The starting design was a helical minibinder of 64 residues that lay against a HEPN domain-containing protein from Psychrobacter, meeting it mainly through helix 1, helix 3 and the loop leading into helix 3. All structures and binding outcomes described here were computed, and none was measured.

Target sequence: MPVSIDDIYEQKTQIEANSFKPKEAYNRLLISRGYYASFSYACEIVNNKKHGINLIKKDKYRSYGSHECYYESLMQCNDDRLTEVGTKLKKYHSLRKKADYKLKKHVTDADLDLANQYLEECKELMDVFVNGKSNPSLTLNTSTITTA

Starting binder sequence: MELFELAFQFIELYKATGMSKETFREIVKEYMDYLVEQGLYFIDEDDFEEYMEGMEEEIEEDEQ

The predicted pose of the binder on its target:
């Protein structure tokens, strides 16, 4: 991909700082670019083999699309932060489809507010996962943590 | 240009030229593939079909 993930997040921020389109088009553009930034970040996490996330493959009898493969993979992984990202991306994907493809629907300020909420929440969770990843080295023992 | 505004430009192209629906689909597909190549969008086959569906609905409504 010639465009970096950081570039996509920055693009959304730049668009948001400038109200240069009719309100409907502005809302749609922000939802679309925010989703793409969030989705691209999630794809980088899933595709990085060090995280051990099994990417769900397309299955002709389930009709999963490429987006669904990624956020469904997150929802099934063994990290609460990433499962929450997957859940939020699924909802964000629906808003993005409305913004990009549903020409007859109205994309409201409330839709944009919800999309922005998903964007910020997903970014925070993904940042925490990437920066706060535990060391997978050998703390393997048969005893469980007995704190609390 | 975002996909929403672009869709109306494609619709206008379709109306202005009298091209077949098959040719229209091919032209849109080529441009969507270009957007993916540039890293501007992640557009899979399902996304492409939804994009076509939205434009076709608009075209059919205008023909009434």
């Amino acid at each position: 991909m010639p465009v970096s993930i950081d570039d996509i997040y920055e693009q959304k921020t730049q668009i948001e700082a400038n109200s240069f389109k009719p309100k409907e088009a502005y809302n749609r553009l922000l939802i679309s670019r925010g989703y793409y930034a969030s989705f691209s970040y999630a794809c980088e996490i899933v595709n990085n083999k060090k995280h051990g996330i099994n990417l769900i493959k397309k299955d002709k009898y389930r009709s999963y699309g490429s987006h669904e493969c990624y956020y469904e993979s997150l929802m099934q992984c063994n990290d609460d932060r990433l499962t929450e990202v997957g859940t939020k991306l699924k909802k964000y994907h629906s808003l993005r489809k409305k913004a990009d493809y549903k020409l007859k629907k109205h994309v409201t300020d409330a839709d944009l507010d919800l999309a922005n909420q998903y964007l910020e929440e997903c970014k925070e969770l993904m940042d925490v996962f990437v920066n706060g990843k535990s060391n997978p080295s050998l703390t393997l023992n048969t005893s469980t943590i007995t704190t609390a | 240009m975002e996909l929403f505004e672009l869709a109306f430009q494609f619709i206008e192209l379709y109306k202005a030229t009298g091209m077949s629906k098959e040719t229209f689909r091919e032209i849109v597909k080529e441009y969507m593939d270009y957007l993916v190549e540039q890293g501007l969008y992640f557009i899979d086959e399902d996304d492409f079909e939804e994009y076509m569906e939205g434009m076709e609905e608009e075209i059919e409504e205008d023909e009434q």

From binder helix 1, L3 rested on target D100 and Y101, while F4, A7 and F8 gathered around target L103. In the loop, binder F42 lay among target Y36, F39, S66 and H67. Helix 3 paired binder D47, E50 and E61 with the target's basic R96, K97, K102 and K104.

Variant 1 carried F4Y in helix 1, and its predicted affinity was higher than that of the starting design. The tyrosine kept the phenylalanine's contacts with target R28 and L103 and also reached E24 and A25, although binder E50 no longer packed against target K97. The hydroxyl probably extended the ring's coverage of a partly polar surface. This variant became the running best.

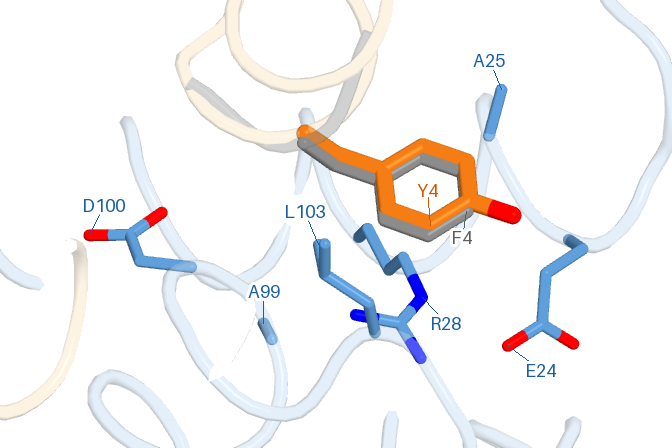
Binder mutation F4Y beside target E24, A25, R28 and L103, with the old side chain in gray, the new one in orange and target residues in blue. The close-ups each come from a single predicted structure, whose polar contacts are dashed; the text follows the consensus of the predictions, so the two can differ.

Variant 2 added the loop mutation F42M to the running best and was predicted to bind more weakly. Methionine retained the backbone hydrogen bond to target H67 and the contact with F39, but exchanged packing against S66 and H67 for a contact with C43. A flat ring seemed to fill this site better than a flexible chain, and F42 was kept.

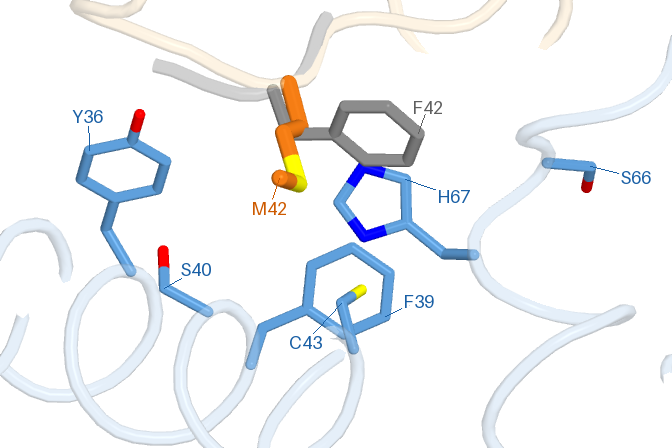
Binder mutation F42M with target Y36, F39, C43, S66 and H67.

In variant 3, F42M was combined with G54S, and predicted affinity decreased relative to the running best. Binder G54, in helix 3, had only grazed target Y101 and L103. Unlike F42M alone, the pair could not be placed reliably on the target, hinting that there was little room for a side chain at position 54. Neither mutation was retained.

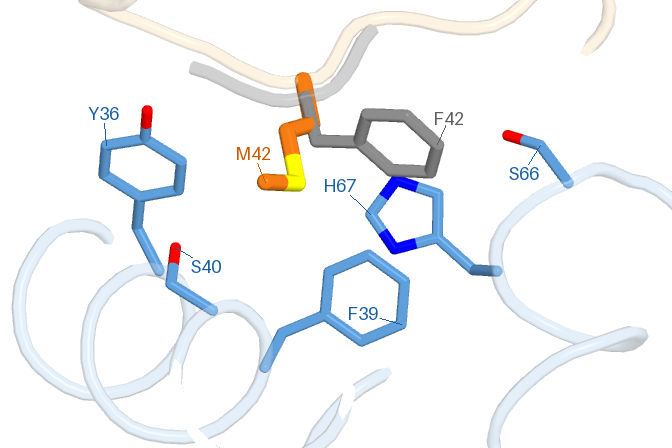
Binder mutation F42M near target Y36, F39, S40, S66 and H67.

Variant 4, with D44E and E45R, was strongly disfavored by the calculation and was discarded. Binder D44 had hydrogen bonded from the loop to the backbone of target S66, whereas E45 in helix 3 had no lasting target contact. No dependable binding mode emerged. The longer glutamate may have overshot the hydrogen bond, but its effect could not be separated from the neighboring charge reversal.

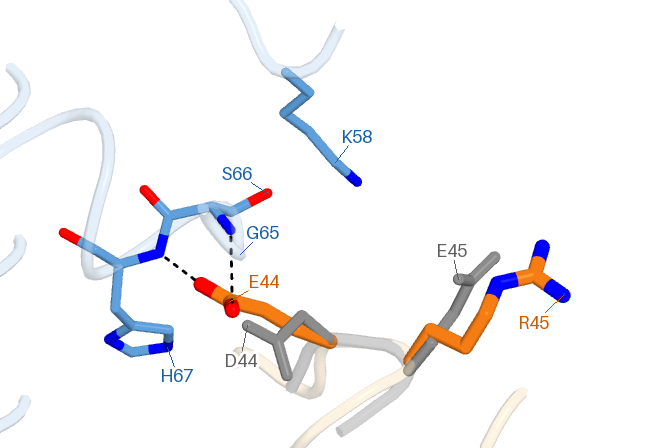
Binder mutations D44E and E45R with target K58, G65, S66 and H67.

Variant 5 introduced L3Q and E5A into helix 1, and predicted binding was greatly reduced. The leucine that had rested on target D100 and Y101 became polar, and the glutamate that had formed a salt bridge with target K21 lost its charge. Either change could have left the binder's position uncertain, and both were dropped.

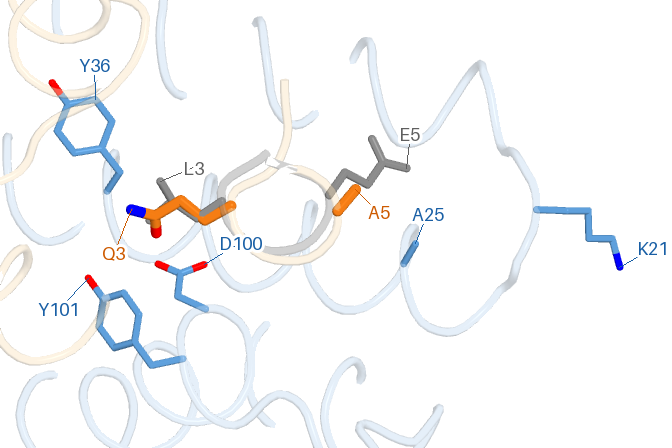
Binder mutations L3Q and E5A alongside target K21, A25, D100 and Y101.

With D44F and D47S in variant 6, predicted affinity was far lower. Binder D47 had hydrogen bonded to target H67, formed a salt bridge with R96 and leaned on Y101, while binder D44 had held the backbone of target S66. Phenylalanine cannot supply that hydrogen bond, nor serine the salt bridge. The complex was too uncertain to show which mattered more, and both aspartates stayed.

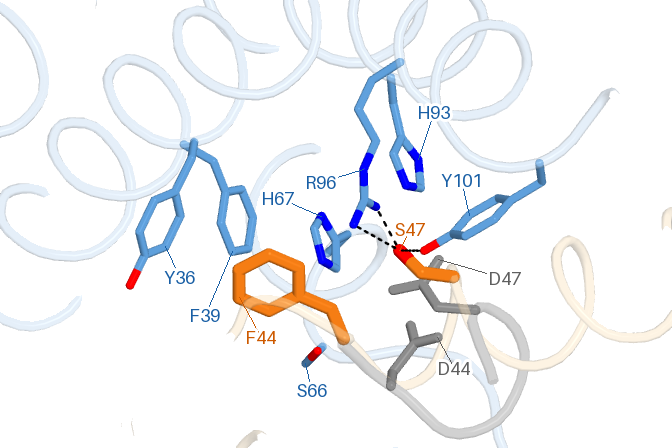
Binder mutations D44F and D47S among target S66, H67, R96 and Y101.

Variant 7 paired Y4H with Y51R and was predicted to bind much more weakly. Binder Y4 had covered target E24, A25, R28 and L103, and binder Y51 in helix 3 had lain against target Y101. A smaller ring and a charged chain plausibly disturbed both patches, although no reliable structure was available to confirm this. The running best stood.

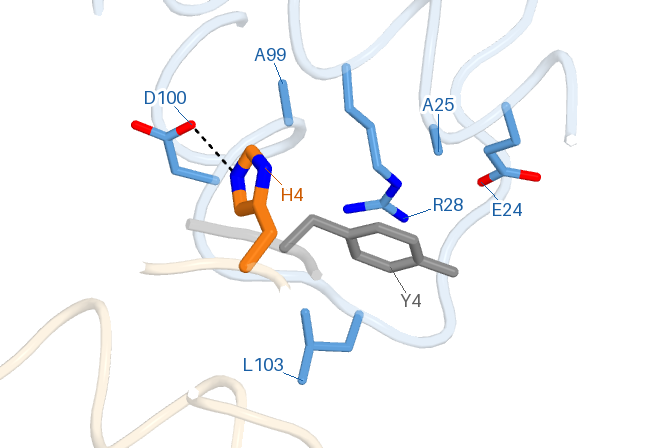
Binder mutation Y4H next to target E24, A25, R28 and L103.

Variant 8 contained only A7N, and predicted affinity decreased sharply. The alanine in helix 1 had sat against target L103, whereas the asparagine variant found no well-defined position and was set aside. A larger, polar amide was probably a poor match for a close hydrophobic contact.

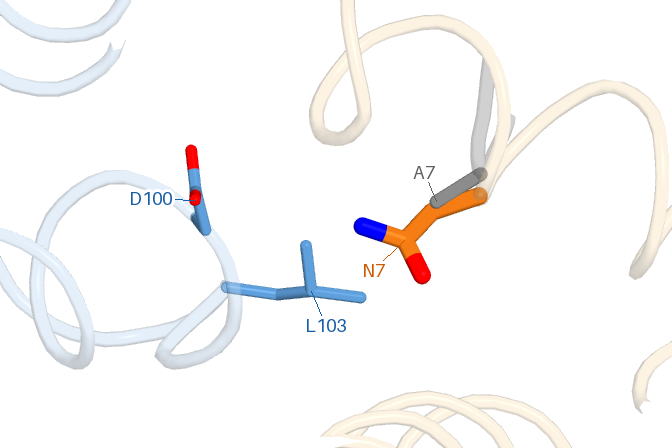
Binder mutation A7N with target D100 and L103.

In variant 9, E50R in helix 3 left predicted binding essentially unchanged. The glutamate had formed salt bridges with target K97 and K102. Arginine put a positive charge near both lysines, yet kept the contact with target Y101 and also lay along K97. Either the added packing offset the repulsion or these salt bridges contributed little. The running best kept E50.

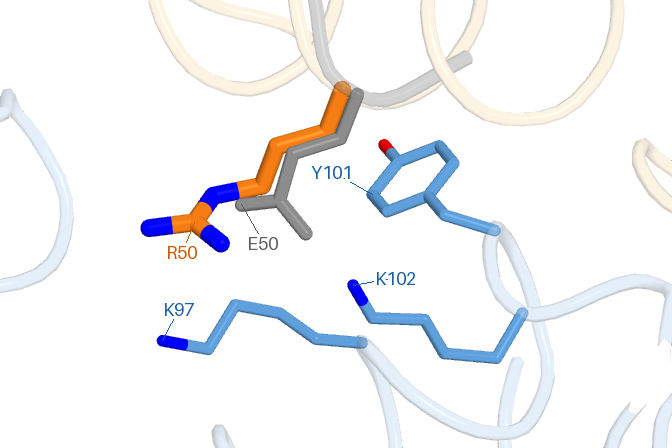
Binder mutation E50R facing target K97, Y101 and K102.

Variant 10 combined L3G with D47F and was heavily disfavored by the calculation. Glycine removed the side chain that had met target D100 and Y101, and phenylalanine replaced the carboxylate that had engaged target H67 and R96. Both were plausible causes of the poorly defined complex, and neither was carried forward.

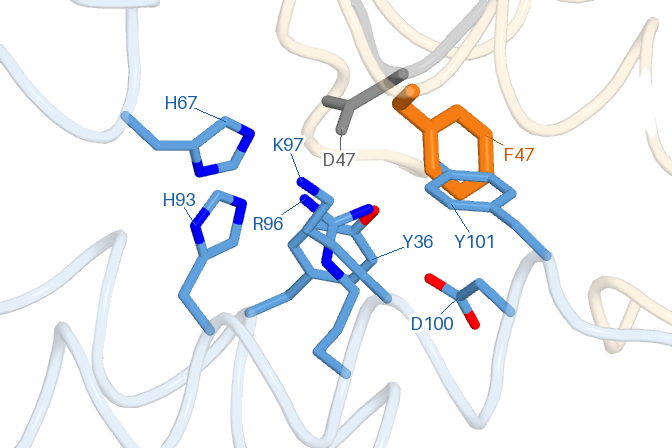
Binder mutation D47F, with the variant laid onto the earlier design's pose, near target H67, H93, R96 and Y101.

For variant 11, bearing L3R and E50D, predicted affinity was much lower, and the pair was rejected. Arginine replaced the compact leucine beside target D100 and Y101, and aspartate shortened the acid reaching toward target K97 and K102. The binder could not be positioned with confidence. Because position 50 had tolerated a charge reversal, L3R was the likelier cause, though it was not tested alone.

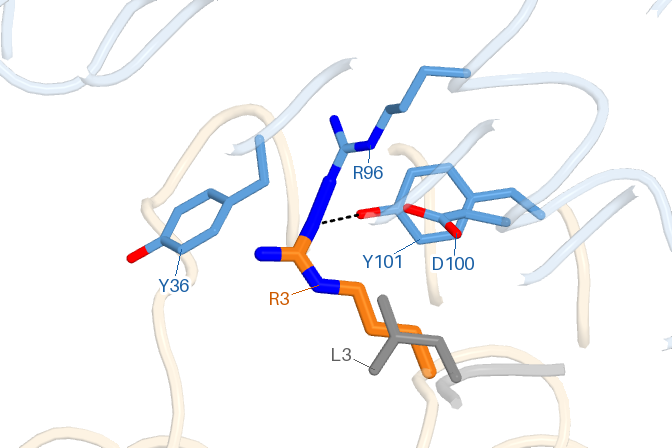
Binder mutation L3R with target Y36, R96, D100 and Y101.

Variant 12 carried E2P, just ahead of helix 1, and predicted binding was about the same. Proline preserved the glutamate's contact with target L29 and added one with A25. The acid therefore appeared dispensable, but the extra contact brought no evident benefit, and the mutation was not adopted.

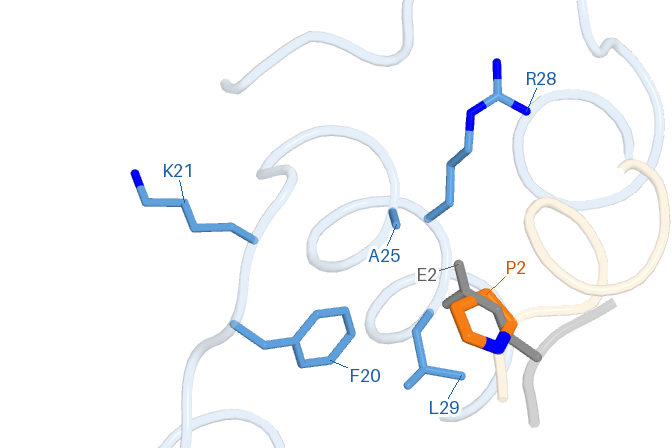
Binder mutation E2P beside target K21, A25 and L29.

Variant 13 brought together Y4F and L40I, and predicted binding was severely reduced. Y4F removed the hydroxyl from the ring that had reached target E24 and A25, and binder L40 had hydrogen bonded through its loop backbone to target R33. The starting design had a defined binding mode with F4, so the lack of one here pointed toward L40I, whose branching near the backbone may have distorted the loop. Both mutations were abandoned.

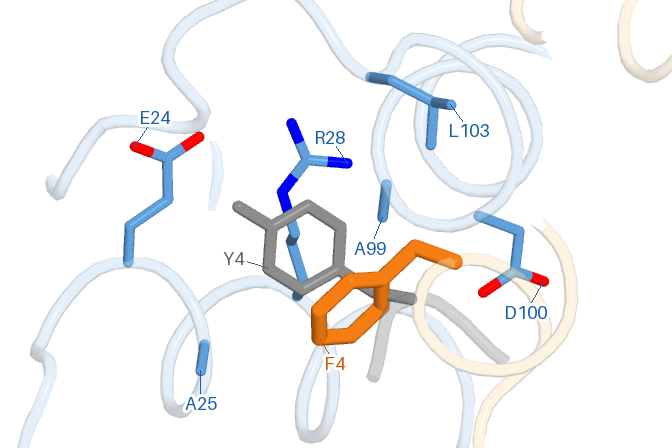
Binder mutation Y4F against target E24, A25, R28 and L103.

With D47V alone, variant 14 was predicted to bind far more weakly. Valine could make neither the hydrogen bond to target H67 nor the salt bridge to R96, and no trustworthy complex was obtained. In line with the paired serine and phenylalanine mutations at this position, the result suggested that the site needed a carboxylate. D47 was retained.

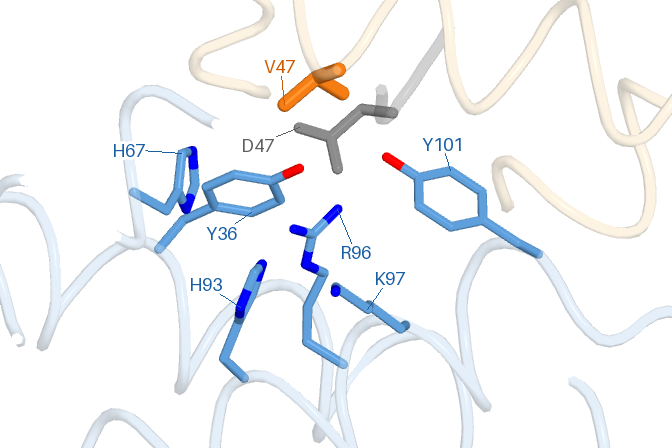
Binder mutation D47V among target H67, H93, R96 and Y101.

Variant 15 placed E58V and E61D in helix 3, and predicted affinity increased. Binder E58 had only brushed target K104, whereas V58 settled against target L103. D61 preserved the salt bridge with target K104, while binder E50 lost its own with target K102. Added hydrophobic cover for L103 was a plausible explanation, but neither mutation was tested separately. Both entered the running best.

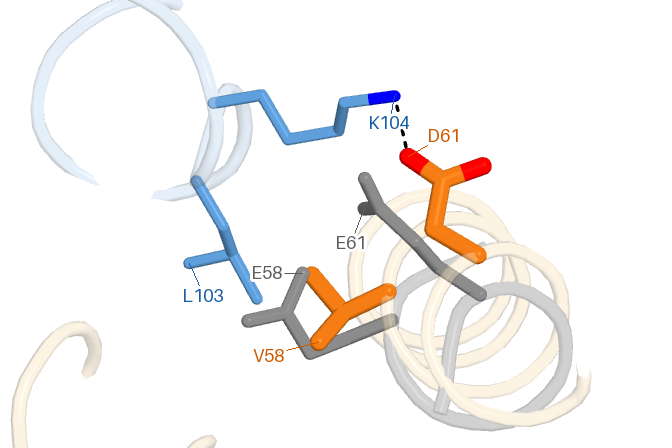
Binder mutations E58V and E61D with target L103 and K104.

Variant 16 added E2G and M55I and was favored by the calculation, becoming the running best. Glycine gave up most of the contact between binder position 2 and target L29, and isoleucine in helix 3, like methionine before it, scarcely reached target L103. Binder E50 regained its salt bridge with target K102, but the contacts did not clearly explain the gain.

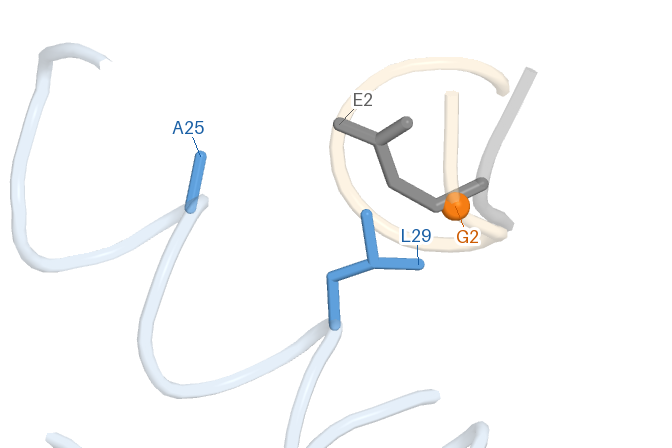
Binder mutation E2G near target A25 and L29.

Variant 16 was the best design overall, carrying E2G, F4Y, M55I, E58V and E61D. Its interface was modelled with confidence, and its predicted affinity was far higher than that of the starting design.

Final binder sequence: MGLYELAFQFIELYKATGMSKETFREIVKEYMDYLVEQGLYFIDEDDFEEYMEGIEEVIEDDEQ

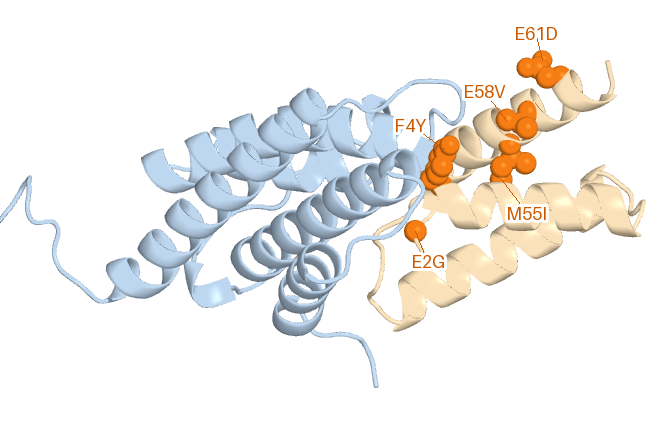
The whole final complex, with the target in pale blue, the binder in pale orange and side chains that differ from the start as orange spheres.

Taken together, the predictions favored aspartate at binder position 47, facing target H67 and R96, and phenylalanine at 42, against target F39, S66 and H67. Around target L103 they favored a binder with tyrosine at 4 and a small nonpolar residue at 7. Paired mutations gave less direct support for binder L3 by target D100, binder Y51 by target Y101, binder V58 by target L103, and a binder loop retaining L40 and D44. An acid at binder position 61 maintained the pairing with target K104, while binder positions 2 and 50 were permissive. The changes to avoid were removing the carboxylate at 47 or the ring at 42, placing a larger polar side chain at 7 and, more tentatively, giving up the leucine at 3 or reshaping the loop.